Side-chain swaps in a nanobody directed at a helix-turn-helix regulator

The starting design was a nanobody (VHH) that had no reliably modelled position on its target, a helix-turn-helix transcriptional regulator from the Patescibacteria group, or possibly one domain of that protein. All structures and binding changes described here were computational predictions, and none was observed experimentally.

Target sequence: MQTQLSLGQKIRYARRSLGMSQKELGEMLNLSDKAVSAYEVGRAVPPIETLKDISKFTSKPMSYFINESTKTEQTIAEKIASIEEELRQIKEMLSNQENS

Starting nanobody: QVQLVESGGGSVQAGGSLRLSCAASGNISSLLNIGWFRQAPGKEREGVAALYLPGRYPYYADSVKGRFTVSLDNAKNTVYLQMNSLKPEDTALYYCAARRIGSPGGGSGFLYADYWGQGTQVTVSA

In silico complex, binder last:
């Protein structure tokens, strides 16, 4: 069982947490969707400047990408982000009910 | 829910400058980006510029790159579009627009938005 996430998996998770497609991330960073796909599946390693752009764009520190982590740690971070978004949506629904 | 109110439109001669403002209120922390679309008569609405809020990462359409600058005044929750070296082709109704974090967007960049302002007219005479 894999206990460590690849750089590509971290990039994928960071992108997906924002609701962005590979094409959309590529457009923002002046990369093709094929380049983004290659980075995410590990067929290519992004240059350090590209990784800095990804870090800045996704608001994940460089340490998130370069430090060792497990799939469980990435999944927990994704679950926290999803829960925060669900709470935000529920608050919006309650506010809309009060206005109607 | 987010409200967006544009201002700063008007008429200028070619080569001139204008600055558009977009005041945002409501749940702004939920936004992925805030930016600008435009629609000229007889044309489809197009994305112009956006600021991606997680990293304050600016994006510009090729047609405006180098001439337009997007920025944020975080204290006022106001996004600005500085438009320099204006051309008659820039004449359009300009909309402030924003997309929520996690919202499934369209295939291309900032072509999708969840919230829209009323629009402000920019007219550039030859």
């Amino acid at each position: 069982m894999q206990t460590q996430l690849s750089l590509g998996q971290k990039i994928r998770y960071a992108r997906r947490s924002l609701g962005m497609s590979q094409k959309e991330l590529g457009e923002m960073l002046n990369l093709s969707d094929k380049a983004v796909s290659a980075y995410e599946v590990g067929r290519a390693v992004p240059p350090i400047e590209t990784l800095k752009d990804i870090s800045k764009f996704t608001s994940k520190p460089m340490s998130y990408f370069i430090n060792e982590s497990t799939k469980t740690e990435q999944t927990i971070a994704e679950k926290i982000a999803s829960i925060e978004e669900e709470l935000r949506q529920i608050k919006e629904m309650l506010s809309n009910q009060e206005n109607s | 829910q987010v409200q967006l109110v544009e201002s700063g439109g008007g008429s200028v001669q070619a080569g001139g400058s204008l600055r558009l403002s977009c005041a945002a209120s409501g749940n702004i922390s939920s936004l992925l980006n805030i930016g600008w679309f435009r629609q000229a008569p007889g044309k489809e609405r197009e994305g112009v510029a956006a600021l991606y809020l997680p990293g304050r990462y600016p994006y510009y359409a090729d047609s405006v790159k180098g001439r337009f600058t997007v920025s944020l005044d975080n204290a006022k929750n106001t996004v600005y579009l500085q438009m320099n070296s204006l051309k008659p082709e820039d004449t359009a109704l300009y909309y402030c627009a924003a997309r929520r974090i996690g919202s499934p967007g369209g295939g291309s960049g900032f072509l999708y938005a969840d919230y829209w302002g009323q629009g402000t007219q920019v007219t550039v005479s030859a």

Residues are numbered sequentially along each chain, without an antibody numbering scheme. Each trial applied one or more swaps to the reference, meaning the best design up to that point, and was judged against it. The starting design served as the first reference.

1. Arg99Tyr, in CDR3, was predicted to impair binding. The swap exchanged a flexible, positively charged side chain for a neutral aromatic one. Neither version of the nanobody settled on the target, so no particular contact could be blamed, and Arg99 was retained.

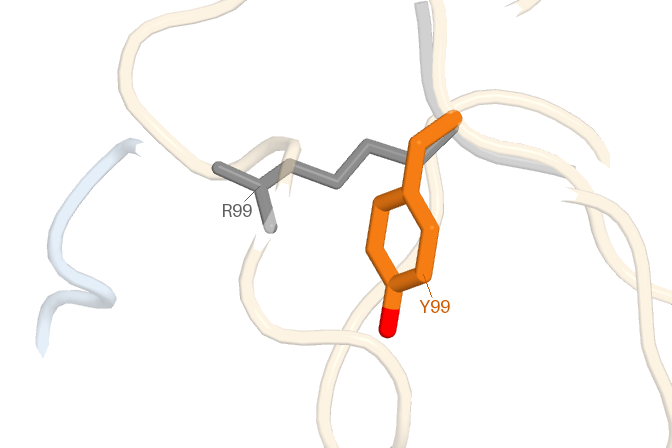
Arg99Tyr, with the old binder laid onto the new pose, the old side chain gray and the new one orange; target residues are blue in close-ups, but none is near enough to appear here. Each close-up shows one of several predicted models, with close polar atoms joined by dashes; the text goes by what most predictions agree on, which may be fewer bonds.

2. Gly107Ile + Ser108Thr gave a predicted loss. Two adjacent β-branched residues would be expected to restrict the flexibility of CDR3. With the placement uncertain both before and after, however, there were no dependable contacts to explain the result. The starting design remained the reference.

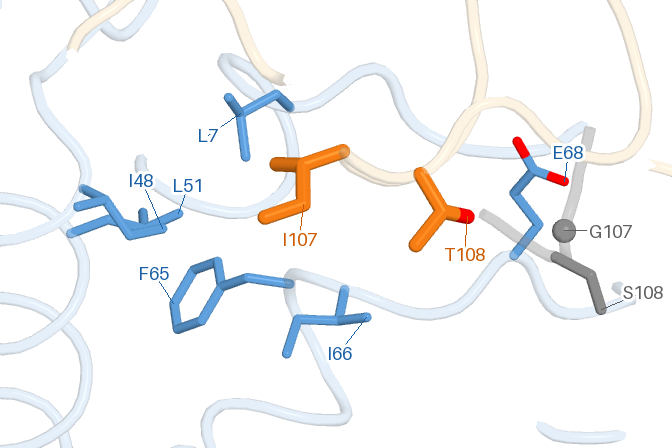
Gly107Ile + Ser108Thr, with the old binder laid onto the new pose, shown with target residues including Leu7, Ile48, Leu51 and Phe65.

3. Tyr57Trp, in CDR2, was predicted to improve binding greatly. The nanobody now took up a well-defined position, in which Trp57 hydrogen-bonded to the backbone of target Met28 and lay against target Leu29, Asp53, Lys56 and Phe57. An indole offers a broad nonpolar face together with a hydrogen-bond donor, and this combination plausibly gave the loop an anchor between two helical stretches of the target. The variant became the reference.

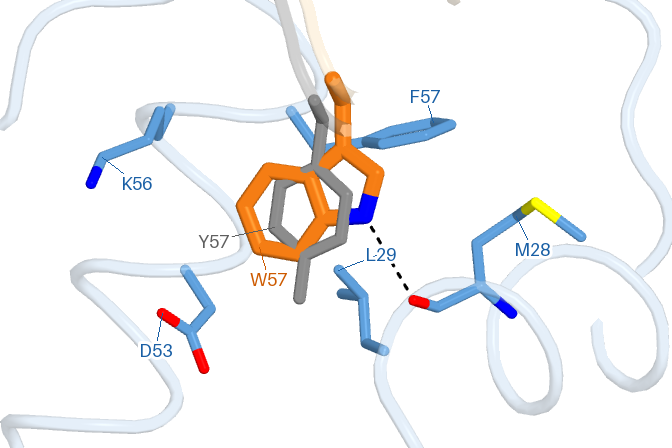
Tyr57Trp with target Met28, Leu29, Asp53, Lys56 and Phe57.

4. Gly55Thr produced a large predicted loss. In the reference, this CDR2 glycine only grazed target Lys56, Phe57 and Ser59, yet with threonine the complex lost its defined arrangement. There may have been little room for a side chain, or the loop may have needed a backbone conformation that glycine adopts most easily. The swap was discarded.

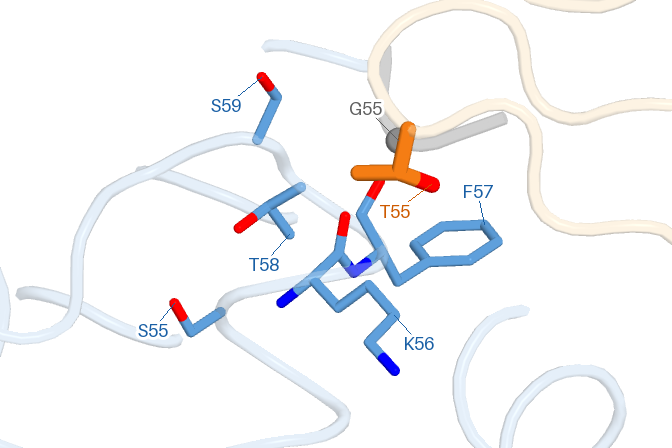
Gly55Thr, laid onto the earlier design's pose, with target residues Ser55 to Ser59.

5. Gly55Phe was likewise expected to be a much weaker binder. Although the glycine lay beside target Phe57, an aromatic ring produced no dependable new packing, and the nanobody again could not be placed with confidence. The similar results for a small polar residue and a large nonpolar one suggested that the difficulty lay in adding a side chain at all. Gly55 stayed.

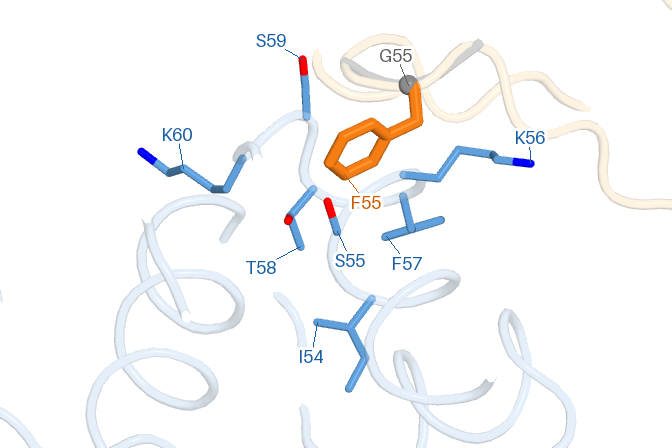
Gly55Phe, laid onto the earlier design's pose, with target residues Ile54 to Lys60.

6. Leu32Pro + Tyr59His was predicted to impair binding severely. Leu32 in CDR1 had rested against target Leu18 and Met20, and Tyr59 in CDR2 against target Met28, but the variant had no reliable binding position. Proline shortens the nonpolar reach and constrains the backbone, while histidine is smaller and more polar than tyrosine. Either could have weakened these hydrophobic contacts, and neither was kept.

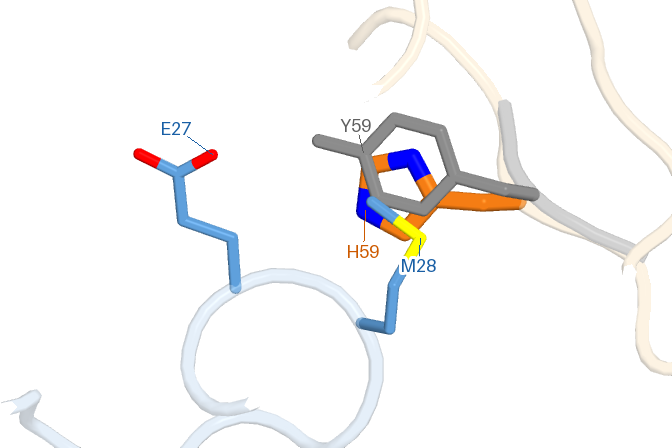
Tyr59His, laid onto the earlier design's pose, with target Glu27 and Met28.

7. Gly109Asn, in CDR3, yielded a predicted gain. The glycine had offered only a backbone hydrogen bond to target Glu27. Asparagine preserved that bond, added others to the Glu27 side chain and the backbone of target Glu24, and packed against target Glu24 and Met28. Its amide probably suited this acidic helix surface because it could donate hydrogen bonds to carboxylate and carbonyl oxygens alike. Elsewhere, binder Tyr52 and Trp57 gained packing on target Met20 and Met28, respectively, and the backbone of binder Gly107 bonded to target Ser21. This design became the reference.

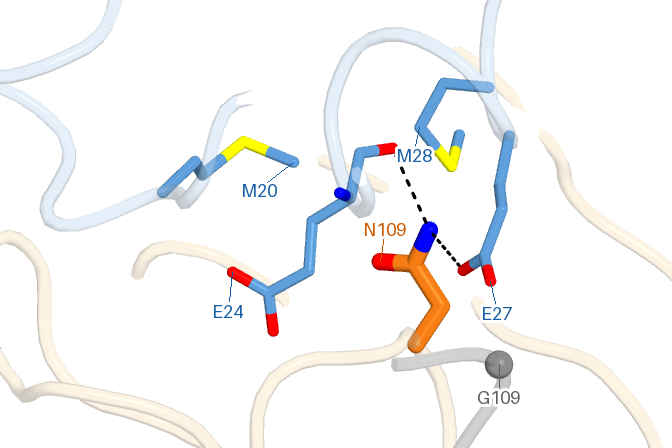
Gly109Asn with target Met20, Glu24, Glu27 and Met28.

8. Pro54Ala + Trp57Tyr + Pro104Tyr was a far poorer predicted binder. In CDR2, Pro54 had made a backbone hydrogen bond to target Ser59, whereas alanine merely brushed that region. Tyr57 still met target Met28 and Phe57 but gave up the tryptophan's contacts with target Leu29, Asp53 and Lys56. In CDR3, tyrosine at 104 skimmed target Gly19 just as proline had. Binder Tyr52 also lost its packing on target Met20, and binder Asn109 its packing on target Met28. The thinner interface was consistent with the loss, though no single swap could be held responsible, and the reference was unchanged.

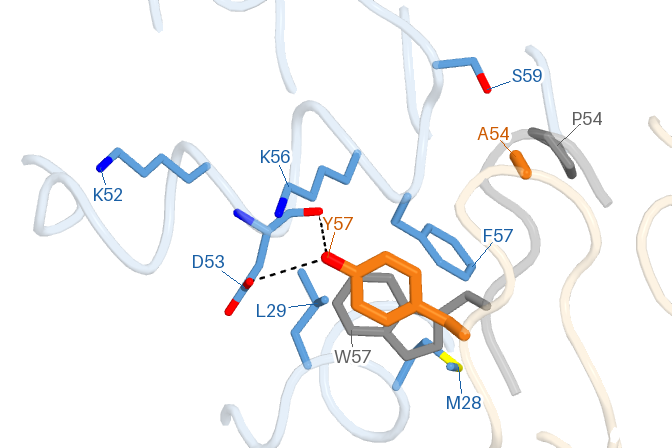
Trp57Tyr + Pro54Ala with target residues including Met28, Leu29, Asp53, Lys56, Phe57 and Ser59.

9. Pro54Ala + Trp57Tyr + Leu111Phe was predicted to improve binding. The nanobody shifted on the target, and Ala54 packed against target Phe57 in place of the proline's backbone bond. Tyr57 now hydrogen-bonded to both the backbone and side chain of target Glu27, while packing on that residue and on target Met28 and Phe57. Binder Tyr52 gained a hydrogen bond and packing with target Glu24, and binder Phe110 reached target Lys23. Three contacts disappeared: those of binder Tyr52, Tyr59 and Gly107 with target Phe57, Met28 and Ser21, respectively. Pairing tyrosine hydroxyls with glutamates may have outweighed these losses. Since the two CDR2 swaps were shared with trial 8, the contrast pointed to keeping Pro104, introducing Phe111, or both. Position 111 had no persistent target contact before or after, so any effect of it was presumably indirect. All three swaps entered the reference.

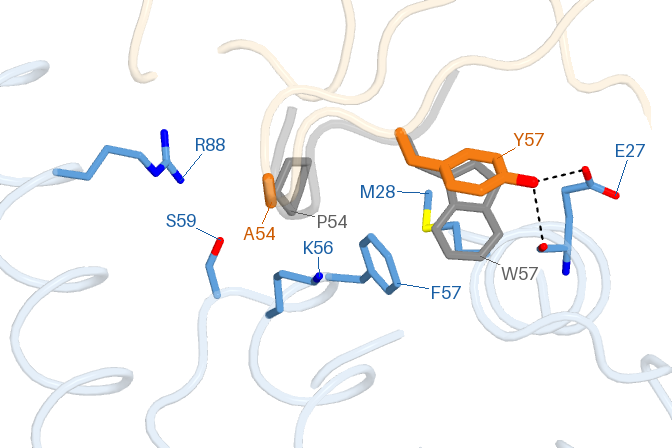
Trp57Tyr + Pro54Ala, with the old binder laid onto the new pose, shown with target residues including Glu27, Met28, Lys56 and Phe57.

10. Tyr52Phe + Gly55Tyr + Phe110Trp led to a large predicted loss, and the binding position became uncertain. Tyr52 had packed on target Met20, Glu24 and Met28, and phenylalanine lacked the hydroxyl for its hydrogen bond to that glutamate. Tryptophan added bulk where Phe110 had fitted against target Lys23, Glu24 and Glu27. Replacing Gly55 had already been very costly on its own, however, so the result did not establish that the other two swaps were harmful. All were dropped.

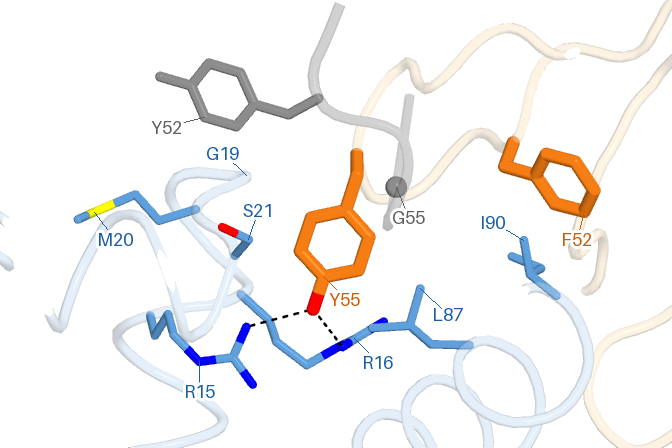
Gly55Tyr + Tyr52Phe with target residues including Arg15, Arg16, Gly19, Met20 and Ser21.

11. Ser30Ala + Ile101Val + Ser108Ala was expected to be a much weaker binder. Position 30 in CDR1 made no lasting target contact in either form. In CDR3, valine retained the isoleucine's contact with target Leu18, and Ala108 packed on target Lys23, which serine had hardly reached. The nanobody nevertheless moved, and its Tyr52 lost contact with target Met20. Looser hydrophobic packing may have contributed, but the contacts did not fully account for so large a loss. The reference stood.

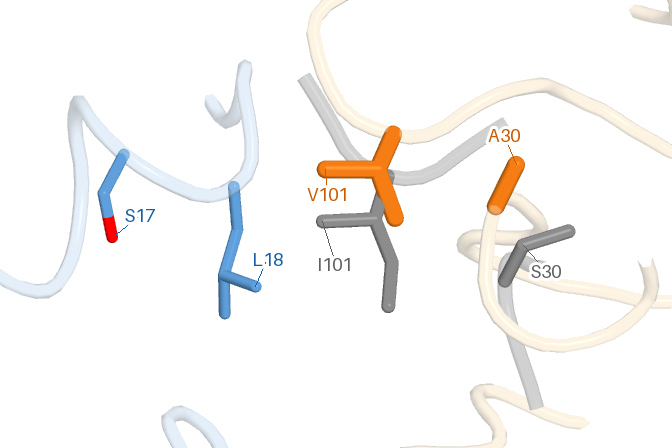
Ile101Val + Ser30Ala with target Ser17 and Leu18.

12. For Ile28Tyr + Ser29His, the prediction was strongly impaired binding. Neither of the original CDR1 residues had engaged the target steadily, yet the variant could no longer be placed reliably. Lost side-chain contacts therefore offered no direct explanation. The two rings may have reshaped the loop that carried Leu32, and they were not carried forward.

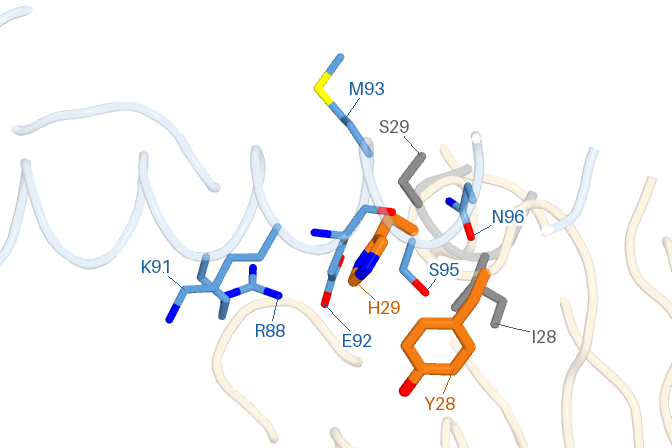
Ser29His + Ile28Tyr, laid onto the earlier design's pose, with target residues including Arg88, Lys91, Glu92 and Met93.

13. Ala54Tyr + Arg99Lys + Pro104His brought a large predicted loss. Ala54 had packed on target Phe57, Arg99 had formed a salt bridge with target Glu24 and a hydrogen bond to the backbone of target Gly19, and Pro104 had lightly touched that glycine. The nanobody shifted, and none of the replacements held a steady contact. Lysine preserved the charge, but its single amino group may have been unable to span two partners as arginine's guanidinium could. The other swaps could equally have caused the displacement, and the set was rejected.

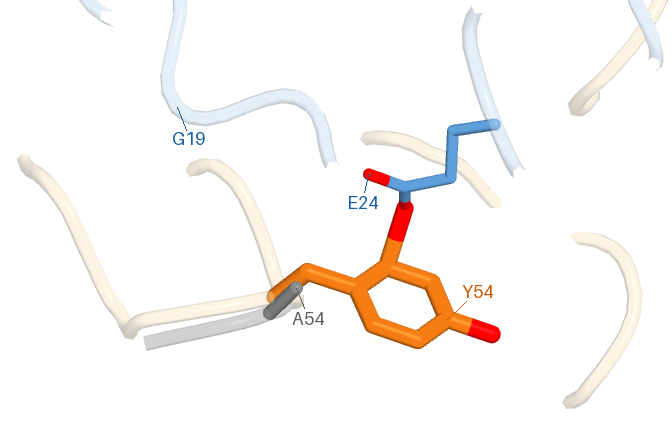
Ala54Tyr, with the old binder laid onto the new pose, shown with target Gly19 and Glu24.

14. Ser29Asn + Ala54Val + Tyr57Trp was a much poorer predicted binder. Position 29 remained without a stable target contact, while Val54 extended the alanine's packing from target Phe57 to Thr58 and Ser59. Trp57 lay against target Met28, Asp53 and Phe57, but the tyrosine's hydrogen bonds and packing with target Glu27 were gone. Their loss was a plausible cause, although it was not isolated. The contrast with trial 3 suggested that the preferred ring at 57 depended on the surrounding residues and on how the nanobody sat. The reference kept Tyr57, Ala54 and Ser29.

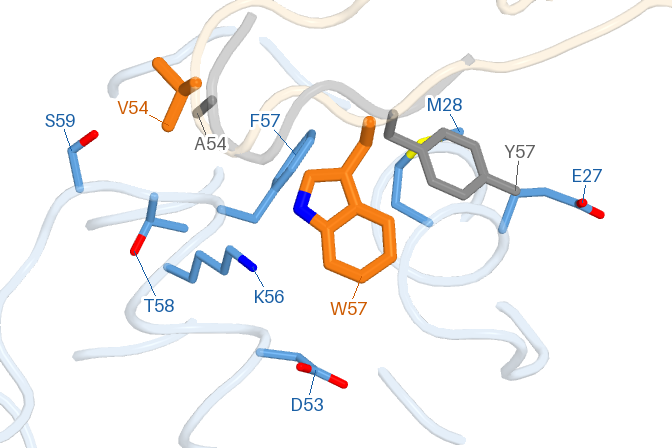
Tyr57Trp + Ala54Val with target residues including Glu27, Met28, Asp53, Phe57, Thr58 and Ser59.

15. Ser103Asn + Tyr112Ser, both in CDR3, gave a predicted gain. Asn103 made only the same marginal contact with target Leu18 and Gly19 as the serine, and neither residue at 112 engaged the target consistently. The contacts thus left the improvement unexplained, although an effect on loop conformation was possible. The pair was adopted into the reference.

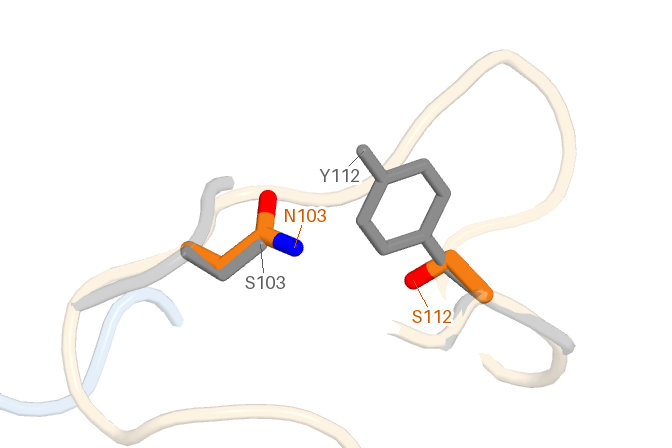
Ser103Asn + Tyr112Ser, with the old binder laid onto the new pose and no target residue close enough to be drawn.

16. Leu32Thr was predicted to impair binding substantially. Leucine had packed against target Met20, and with the shorter, more polar threonine the nanobody had no well-defined position. This single swap showed the importance of Leu32, which trial 6 had left ambiguous. Both results fitted a need for a nonpolar side chain long enough to reach the methionine, and leucine was retained.

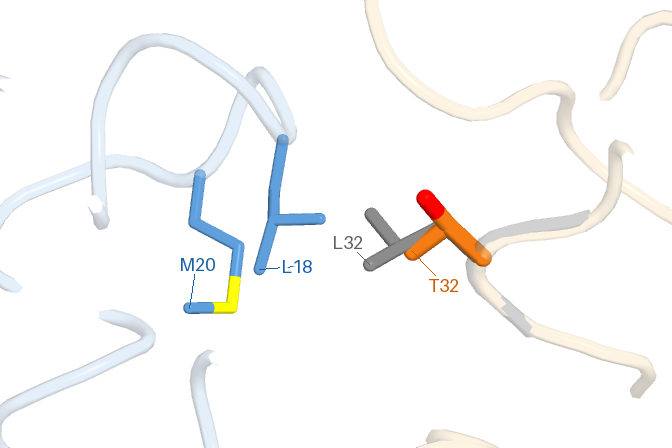
Leu32Thr, laid onto the earlier design's pose, with target Leu18 and Met20.

The best design overall was that of trial 15, which had a confidently modelled interface and was expected to be a far stronger binder than the start. It carried Pro54Ala + Ser103Asn + Gly109Asn + Leu111Phe + Tyr112Ser, with position 57 having returned to its original tyrosine.

Final nanobody: QVQLVESGGGSVQAGGSLRLSCAASGNISSLLNIGWFRQAPGKEREGVAALYLAGRYPYYADSVKGRFTVSLDNAKNTVYLQMNSLKPEDTALYYCAARRIGNPGGGSNFFSADYWGQGTQVTVSA

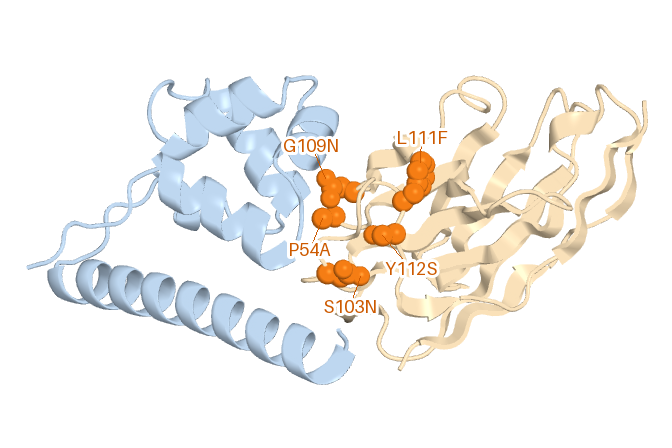
The whole final complex, with the target pale blue, the binder pale orange and the side chains that differ from the start as orange spheres.

On this target, the predictions favored a binder that covered a hydrophobic patch and supplied hydrogen-bond donors to the two glutamates beside it. The nonpolar contacts came from binder Leu32 on target Met20, Ile101 on target Leu18 and the small Ala54 on target Phe57. Tyrosines at binder positions 52 and 57 served both purposes, packing on target Met28 while bonding to target Glu24 and Glu27, respectively. Binder Tyr59 added packing on target Glu27, and binder Phe110 lay across target Lys23, Glu24 and Glu27. CDR3 also secured the target's short loop and its flanks: Arg99 bridged target Glu24 and the Gly19 backbone, Gly102 made a backbone-to-backbone bond with target Leu18, and Asn109 finished hydrogen-bonded to target Ser21.

Single swaps most clearly favored a nonpolar leucine at binder position 32, glycine at 55 and an amide at 109, and argued against shortening the first or adding a side chain to the second. More tentatively, because the evidence came from combined swaps, the predictions disfavored removing the Tyr52 hydroxyl, substituting lysine for Arg99, replacing Pro104, and introducing bulky rings at 28, 29 or 54, or tryptophan at 57 once tyrosine had engaged target Glu27.